Student: The target is an HMA domain-containing protein from Pseudomonadota: MPTTTLVITGMQSDDCLRTVMNAIQDLPCIGYVDVSMTTGEATIEHTPMVSEGDIRAAIEGAGFPTK

The starting minibinder is: SPSLRKELAEKEAEFAELKKIVVEEIEESKLSSEVKELLEAVINNLSNPELLQTALKAMEREGRSPANKELKYNILELATIKYEINELEEAINN

Tutor: Every structure and outcome here reflects a computed prediction of the interface, not a laboratory measurement.

Student: What does E50Q+Y73H do? Binder Glu50 has no steady contact, while Tyr73 rests against the target's Met1.

Tutor: The pair is predicted to be helpful and becomes the template, the design that further substitutions build on. Gln50 grazes the target's Pro28, and His73 keeps a smaller ring against its Met1. Either substitution could account for the gain.

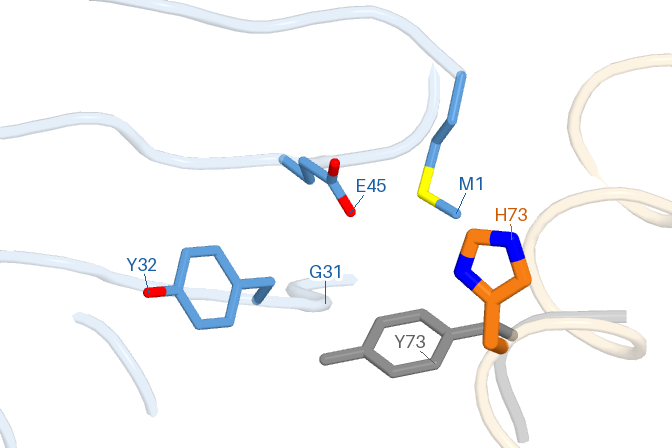
Y73H, with the old side chain gray, the new one orange, and target Met1, Gly31, Tyr32 and Glu45 blue. Only one of the repeated predictions is pictured each time, with dashes for its possible hydrogen bonds; some don't hold up in repeat predictions, and the text doesn't count them.

Student: And P49S+Q53V? Pro49 lies against target Pro28 and Met49; Gln53 touches the same proline and hydrogen-bonds to the backbone of target Leu27.

Tutor: Predicted binding is reduced, so the template stays. Ser49 only brushes target Met49. Val53 still meets target Pro28, but its side chain cannot hydrogen-bond. Both losses may matter.

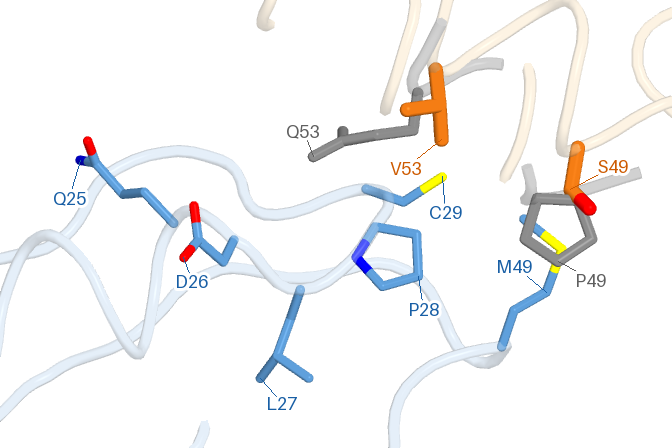
Q53V and P49S, with target Leu27, Pro28 and Met49.

Student: What about K19E, in the binder's first helix, where Lys19 makes no lasting contact with the target?

Tutor: It is predicted to boost binding and is carried forward. Glu19 reverses the charge but also has no steady partner on the target, so contacts don't explain the gain.

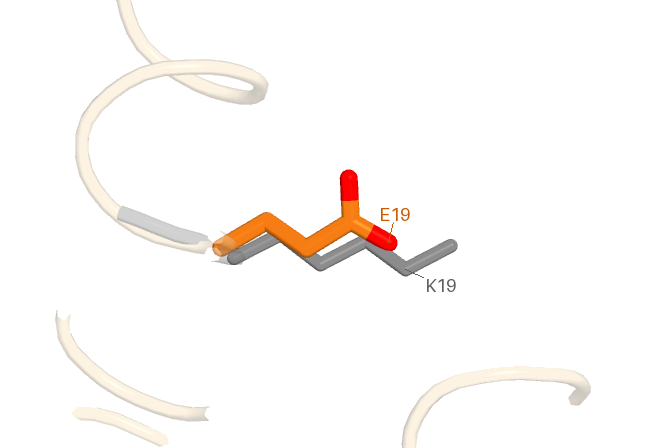
K19E, with no target residue close enough to draw.

Student: Glu77 touches the target's Met1 and hydrogen-bonds to its backbone. How does E77I fare?

Tutor: It is inferior by the score and is dropped. Ile77 hardly reaches that methionine, and binder His73 loses its contact there too. The target's chain begins at Met1, whose polar backbone probably suits a carboxylate better than a hydrocarbon.

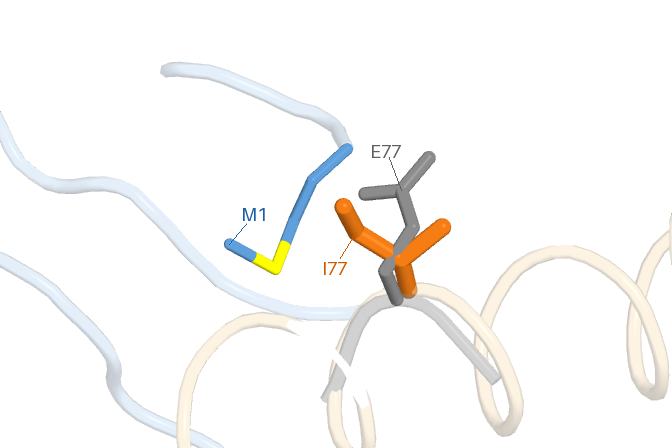
E77I, with target Met1.

Student: What of K20A+N44P+Q53H? Of the old residues, only Gln53 engages the target, at Pro28 and the Leu27 backbone.

Tutor: This design is expected to enhance affinity and becomes the template. His53 sits against target Asp26 and Pro28 and hydrogen-bonds to the Asp26 backbone. A ring that both packs and bonds may suit this spot, though Ala20 and Pro44, still without steady contacts, could contribute indirectly.

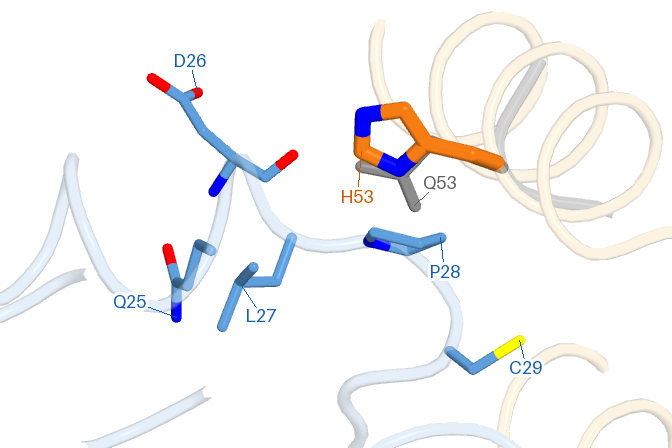
Q53H, with target Asp26, Leu27 and Pro28.

Student: Then E24D+H53Q+H73Y? Glu24 has no regular target partner, His53 meets target Asp26 and Pro28, and His73 meets target Met1.

Tutor: The combination is predicted to be harmful and is set aside. Gln53 returns to the target's Leu27 backbone, giving up Asp26; Tyr73 still touches target Met1, and Asp24 gains nothing. This fits a preference for histidine at one or both positions, without isolating either.

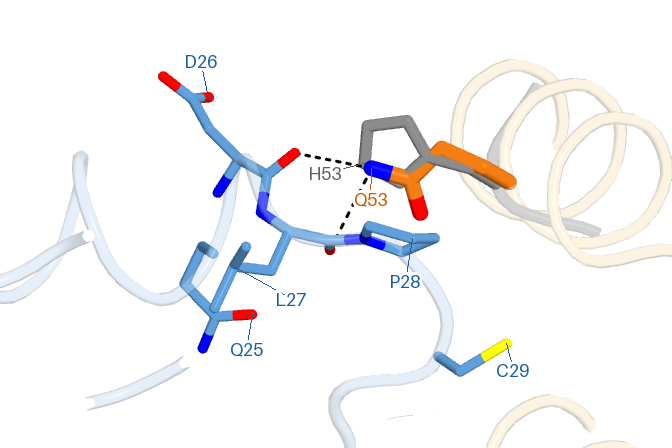
H53Q, with target Asp26, Leu27 and Pro28.

Student: How about H53E+K57R? His53 bonds to the target's backbone at Asp26, and Lys57 at Gln25.

Tutor: Predicted binding is sharply reduced, and the template stands. Glu53 keeps only target Pro28, while Arg57 bonds to the backbone of target Asp26. Binder Pro49 loses target Pro28, although Glu77 adds packing against target Met1. Glutamate may fit poorly because it cannot donate a hydrogen bond and brings negative charge near an aspartate.

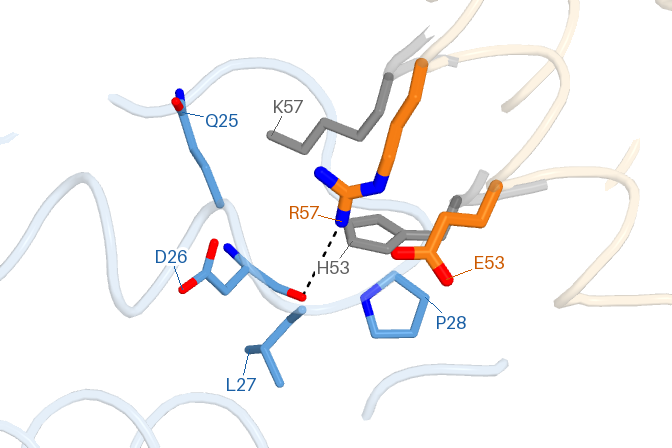
H53E and K57R, with target Gln25, Asp26 and Pro28.

Student: What happens with L46Q+E77F? Leu46 skims target Met49, and Glu77 has its backbone bond to target Met1.

Tutor: The design is far inferior by the score and is discarded. Gln46 skims the same residue, but Phe77 makes only glancing contact with target Met1, and binder Pro49 slips off target Pro28. As with E77I, the missing hydrogen bond is a likely cause.

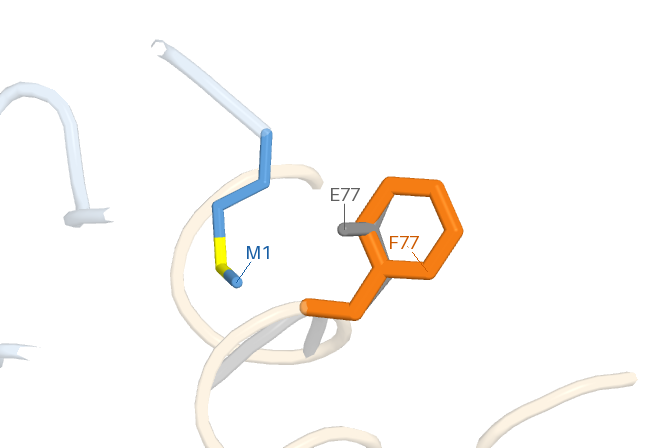
E77F, with target Met1.

Student: And S33G? Ser33, in the binder's second helix, has no stable target contact.

Tutor: Predicted binding is essentially unchanged, and the template keeps serine. Gly33 doesn't engage the target either, which may be why it matters little.

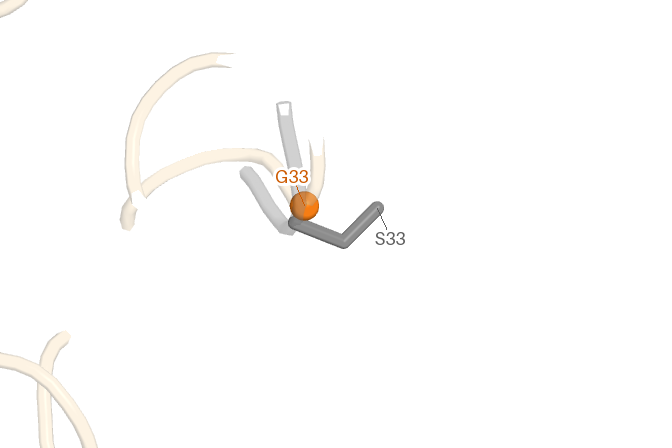
S33G, with no target residue near enough to show.

Student: What does E77P+Y83F do? Glu77 bonds to target Met1, and Tyr83 leans on target Pro48 and Met49.

Tutor: It is expected to reduce affinity greatly, so neither substitution stays. Phe83 preserves the ring's contacts, while Pro77 touches target Met1 without the bond. Binder His73 shifts from that methionine to target Gly31 and Tyr32, and binder Lys72 loses its backbone bond to target Ile30. Proline may be distorting the binder's fourth helix.

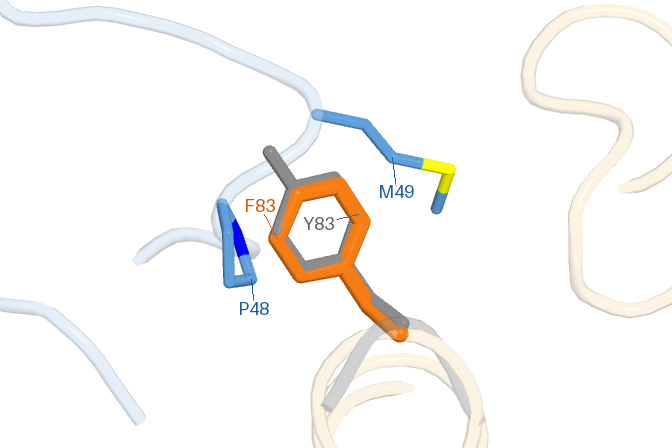
Y83F, with target Pro48 and Met49.

Student: How does P49E+L52F+L76I compare? Pro49 touches target Pro28, Leu52 grazes target Cys29 and Met49, and Leu76 nestles among target Met1, Cys29 and Thr47.

Tutor: It is predicted to be very harmful and is not kept. The binder can no longer be placed reliably, so there are no new contacts to interpret. Added charge, extra bulk or altered branching could each upset this largely nonpolar patch.

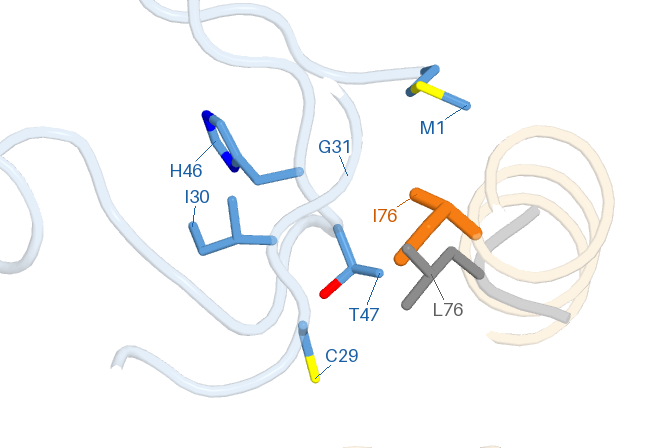
L76I, with target Met1, Cys29 and Thr47.

Student: And L46I+E77I+Y83D? Leu46 brushes target Met49, Glu77 bonds to target Met1, and Tyr83 covers target Pro48 and Met49.

Tutor: These are predicted to diminish binding severely, leaving the template as it is. No trustworthy arrangement of the complex emerges. E77I is already unfavorable alone, and replacing an aromatic ring with a small charged group beside nonpolar residues plausibly adds to the cost.

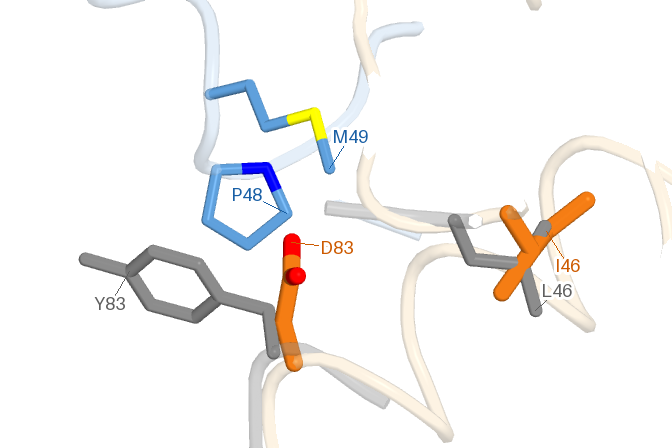
Y83D and L46I, with target Pro48 and Met49.

Student: What about P49V+L76P? Pro49 rests on target Pro28, and Leu76 on target Met1, Cys29 and Thr47.

Tutor: By the score this design is far inferior, and it is dropped. Where the binder sits becomes uncertain. Proline at 76 probably disrupts the helix while removing leucine's packing, though Val49 may share the blame.

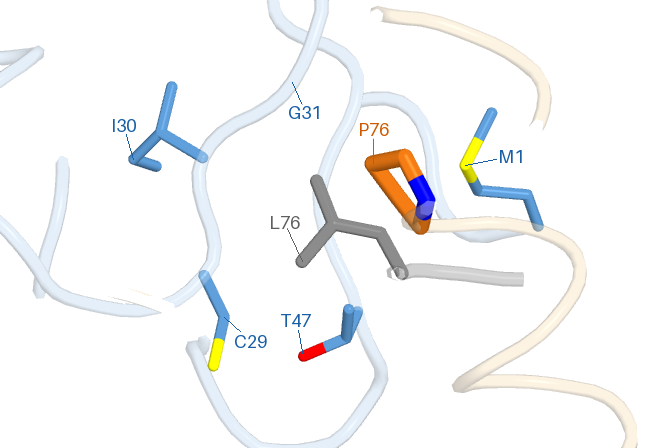
L76P, with target Met1, Cys29 and Thr47.

Student: Binder Ser47 lightly touches target Met49, and Glu77 bonds to target Met1. What comes of S47Y+E77M?

Tutor: The pair is expected to reduce affinity and is left behind. Tyr47 has the same faint contact, and Met77 lies against target Met1 with no hydrogen bond. Nonpolar contact again seems a poor replacement for that bond.

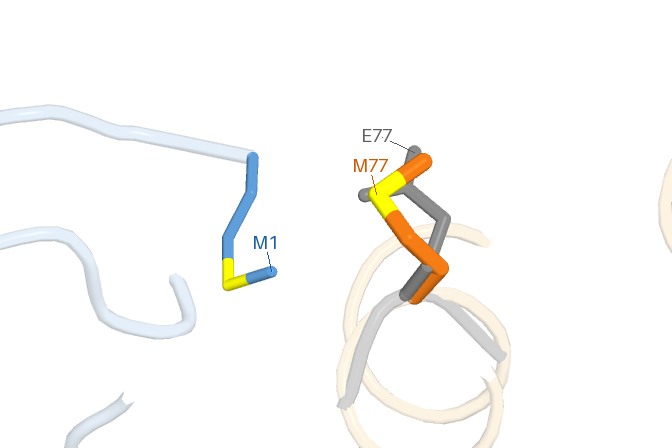
E77M, with target Met1.

Student: And S47H+T80S? Ser47 grazes target Met49, while Thr80 presses against target Met1 and Pro48.

Tutor: Predicted binding is reduced, so the template holds. His47 remains marginal, and Ser80 merely skims target Met1, Pro2, Thr47 and Pro48. Losing threonine's methyl group may loosen the fit, although that change isn't isolated.

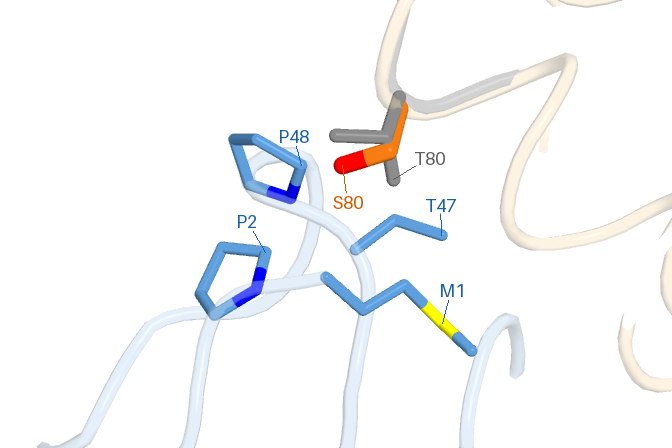
T80S, with target Met1, Pro2, Thr47 and Pro48.

Student: What does M59A do? Met59, in the binder's third helix, has no persistent target contact.

Tutor: It is predicted to be harmless but offers no clear gain, so methionine stays. Ala59 likewise lacks a target partner, suggesting that the interface depends little on this side chain.

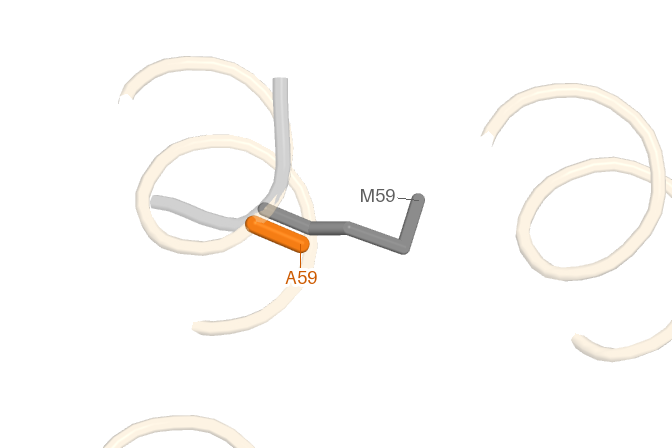
M59A, with no target residue within drawing range.

Student: How about S47T+L52I? Both old residues brush target Met49, and Leu52 also grazes target Cys29.

Tutor: Predicted binding is improved, and this becomes the template. Binder Thr47 still only brushes target Met49, whereas Ile52 settles against target Cys29. Isoleucine's branching may fit the cysteine more snugly, but the two substitutions cannot be credited separately.

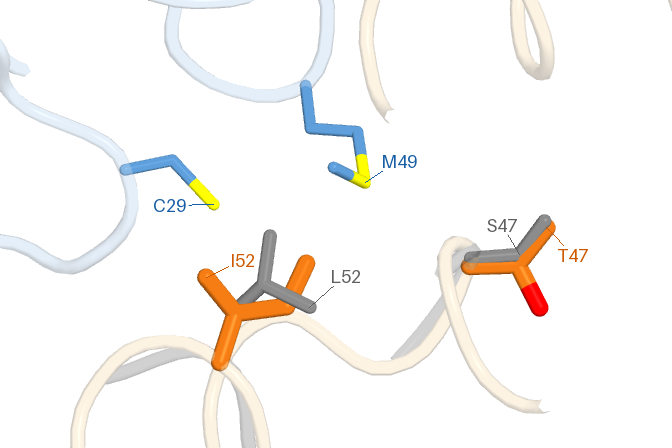
L52I and S47T, with target Cys29 and Met49.

Student: Which design is best overall?

Tutor: The one carrying K19E+K20A+N44P+S47T+E50Q+L52I+Q53H+Y73H. It is far superior to the start by the score, and its interface is predicted with confidence.

Its sequence is: SPSLRKELAEKEAEFAELEAIVVEEIEESKLSSEVKELLEAVIPNLTNPQLIHTALKAMEREGRSPANKELKHNILELATIKYEINELEEAINN

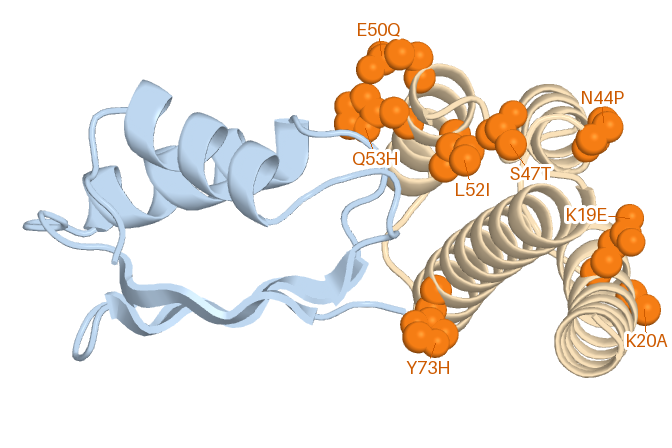
The whole final complex, with the target pale blue, the binder pale orange and side chains that differ from the start as orange spheres.

Student: So what does this target want from a binder?

Tutor: The predictions favor close packing combined with hydrogen bonds to the target's backbone. On the binder's third helix, that means compact nonpolar side chains: Pro49 against target Pro28 and Met49, and Ile52 against target Cys29. Beside them are hydrogen-bond donors, His53 for target Asp26 and Lys57 for target Gln25.

On the fourth helix, Lys72 bonds to target Ile30, His73 lays a ring against target Met1, and Leu76 fits among target Met1, Cys29 and Thr47. Thr80 and aromatic Tyr83 cover target Pro48, with the ring also reaching target Met49. The best-supported preference is for Glu77 and its bond to the backbone of target Met1, since every design replacing it is inferior by the score.

The predictions therefore argue against nonpolar residues at binder position 77. Less certainly, because these substitutions come in combinations, they also disfavor proline within the fourth helix, acidic residues at 49, 53 or 83, and a smaller side chain at 80.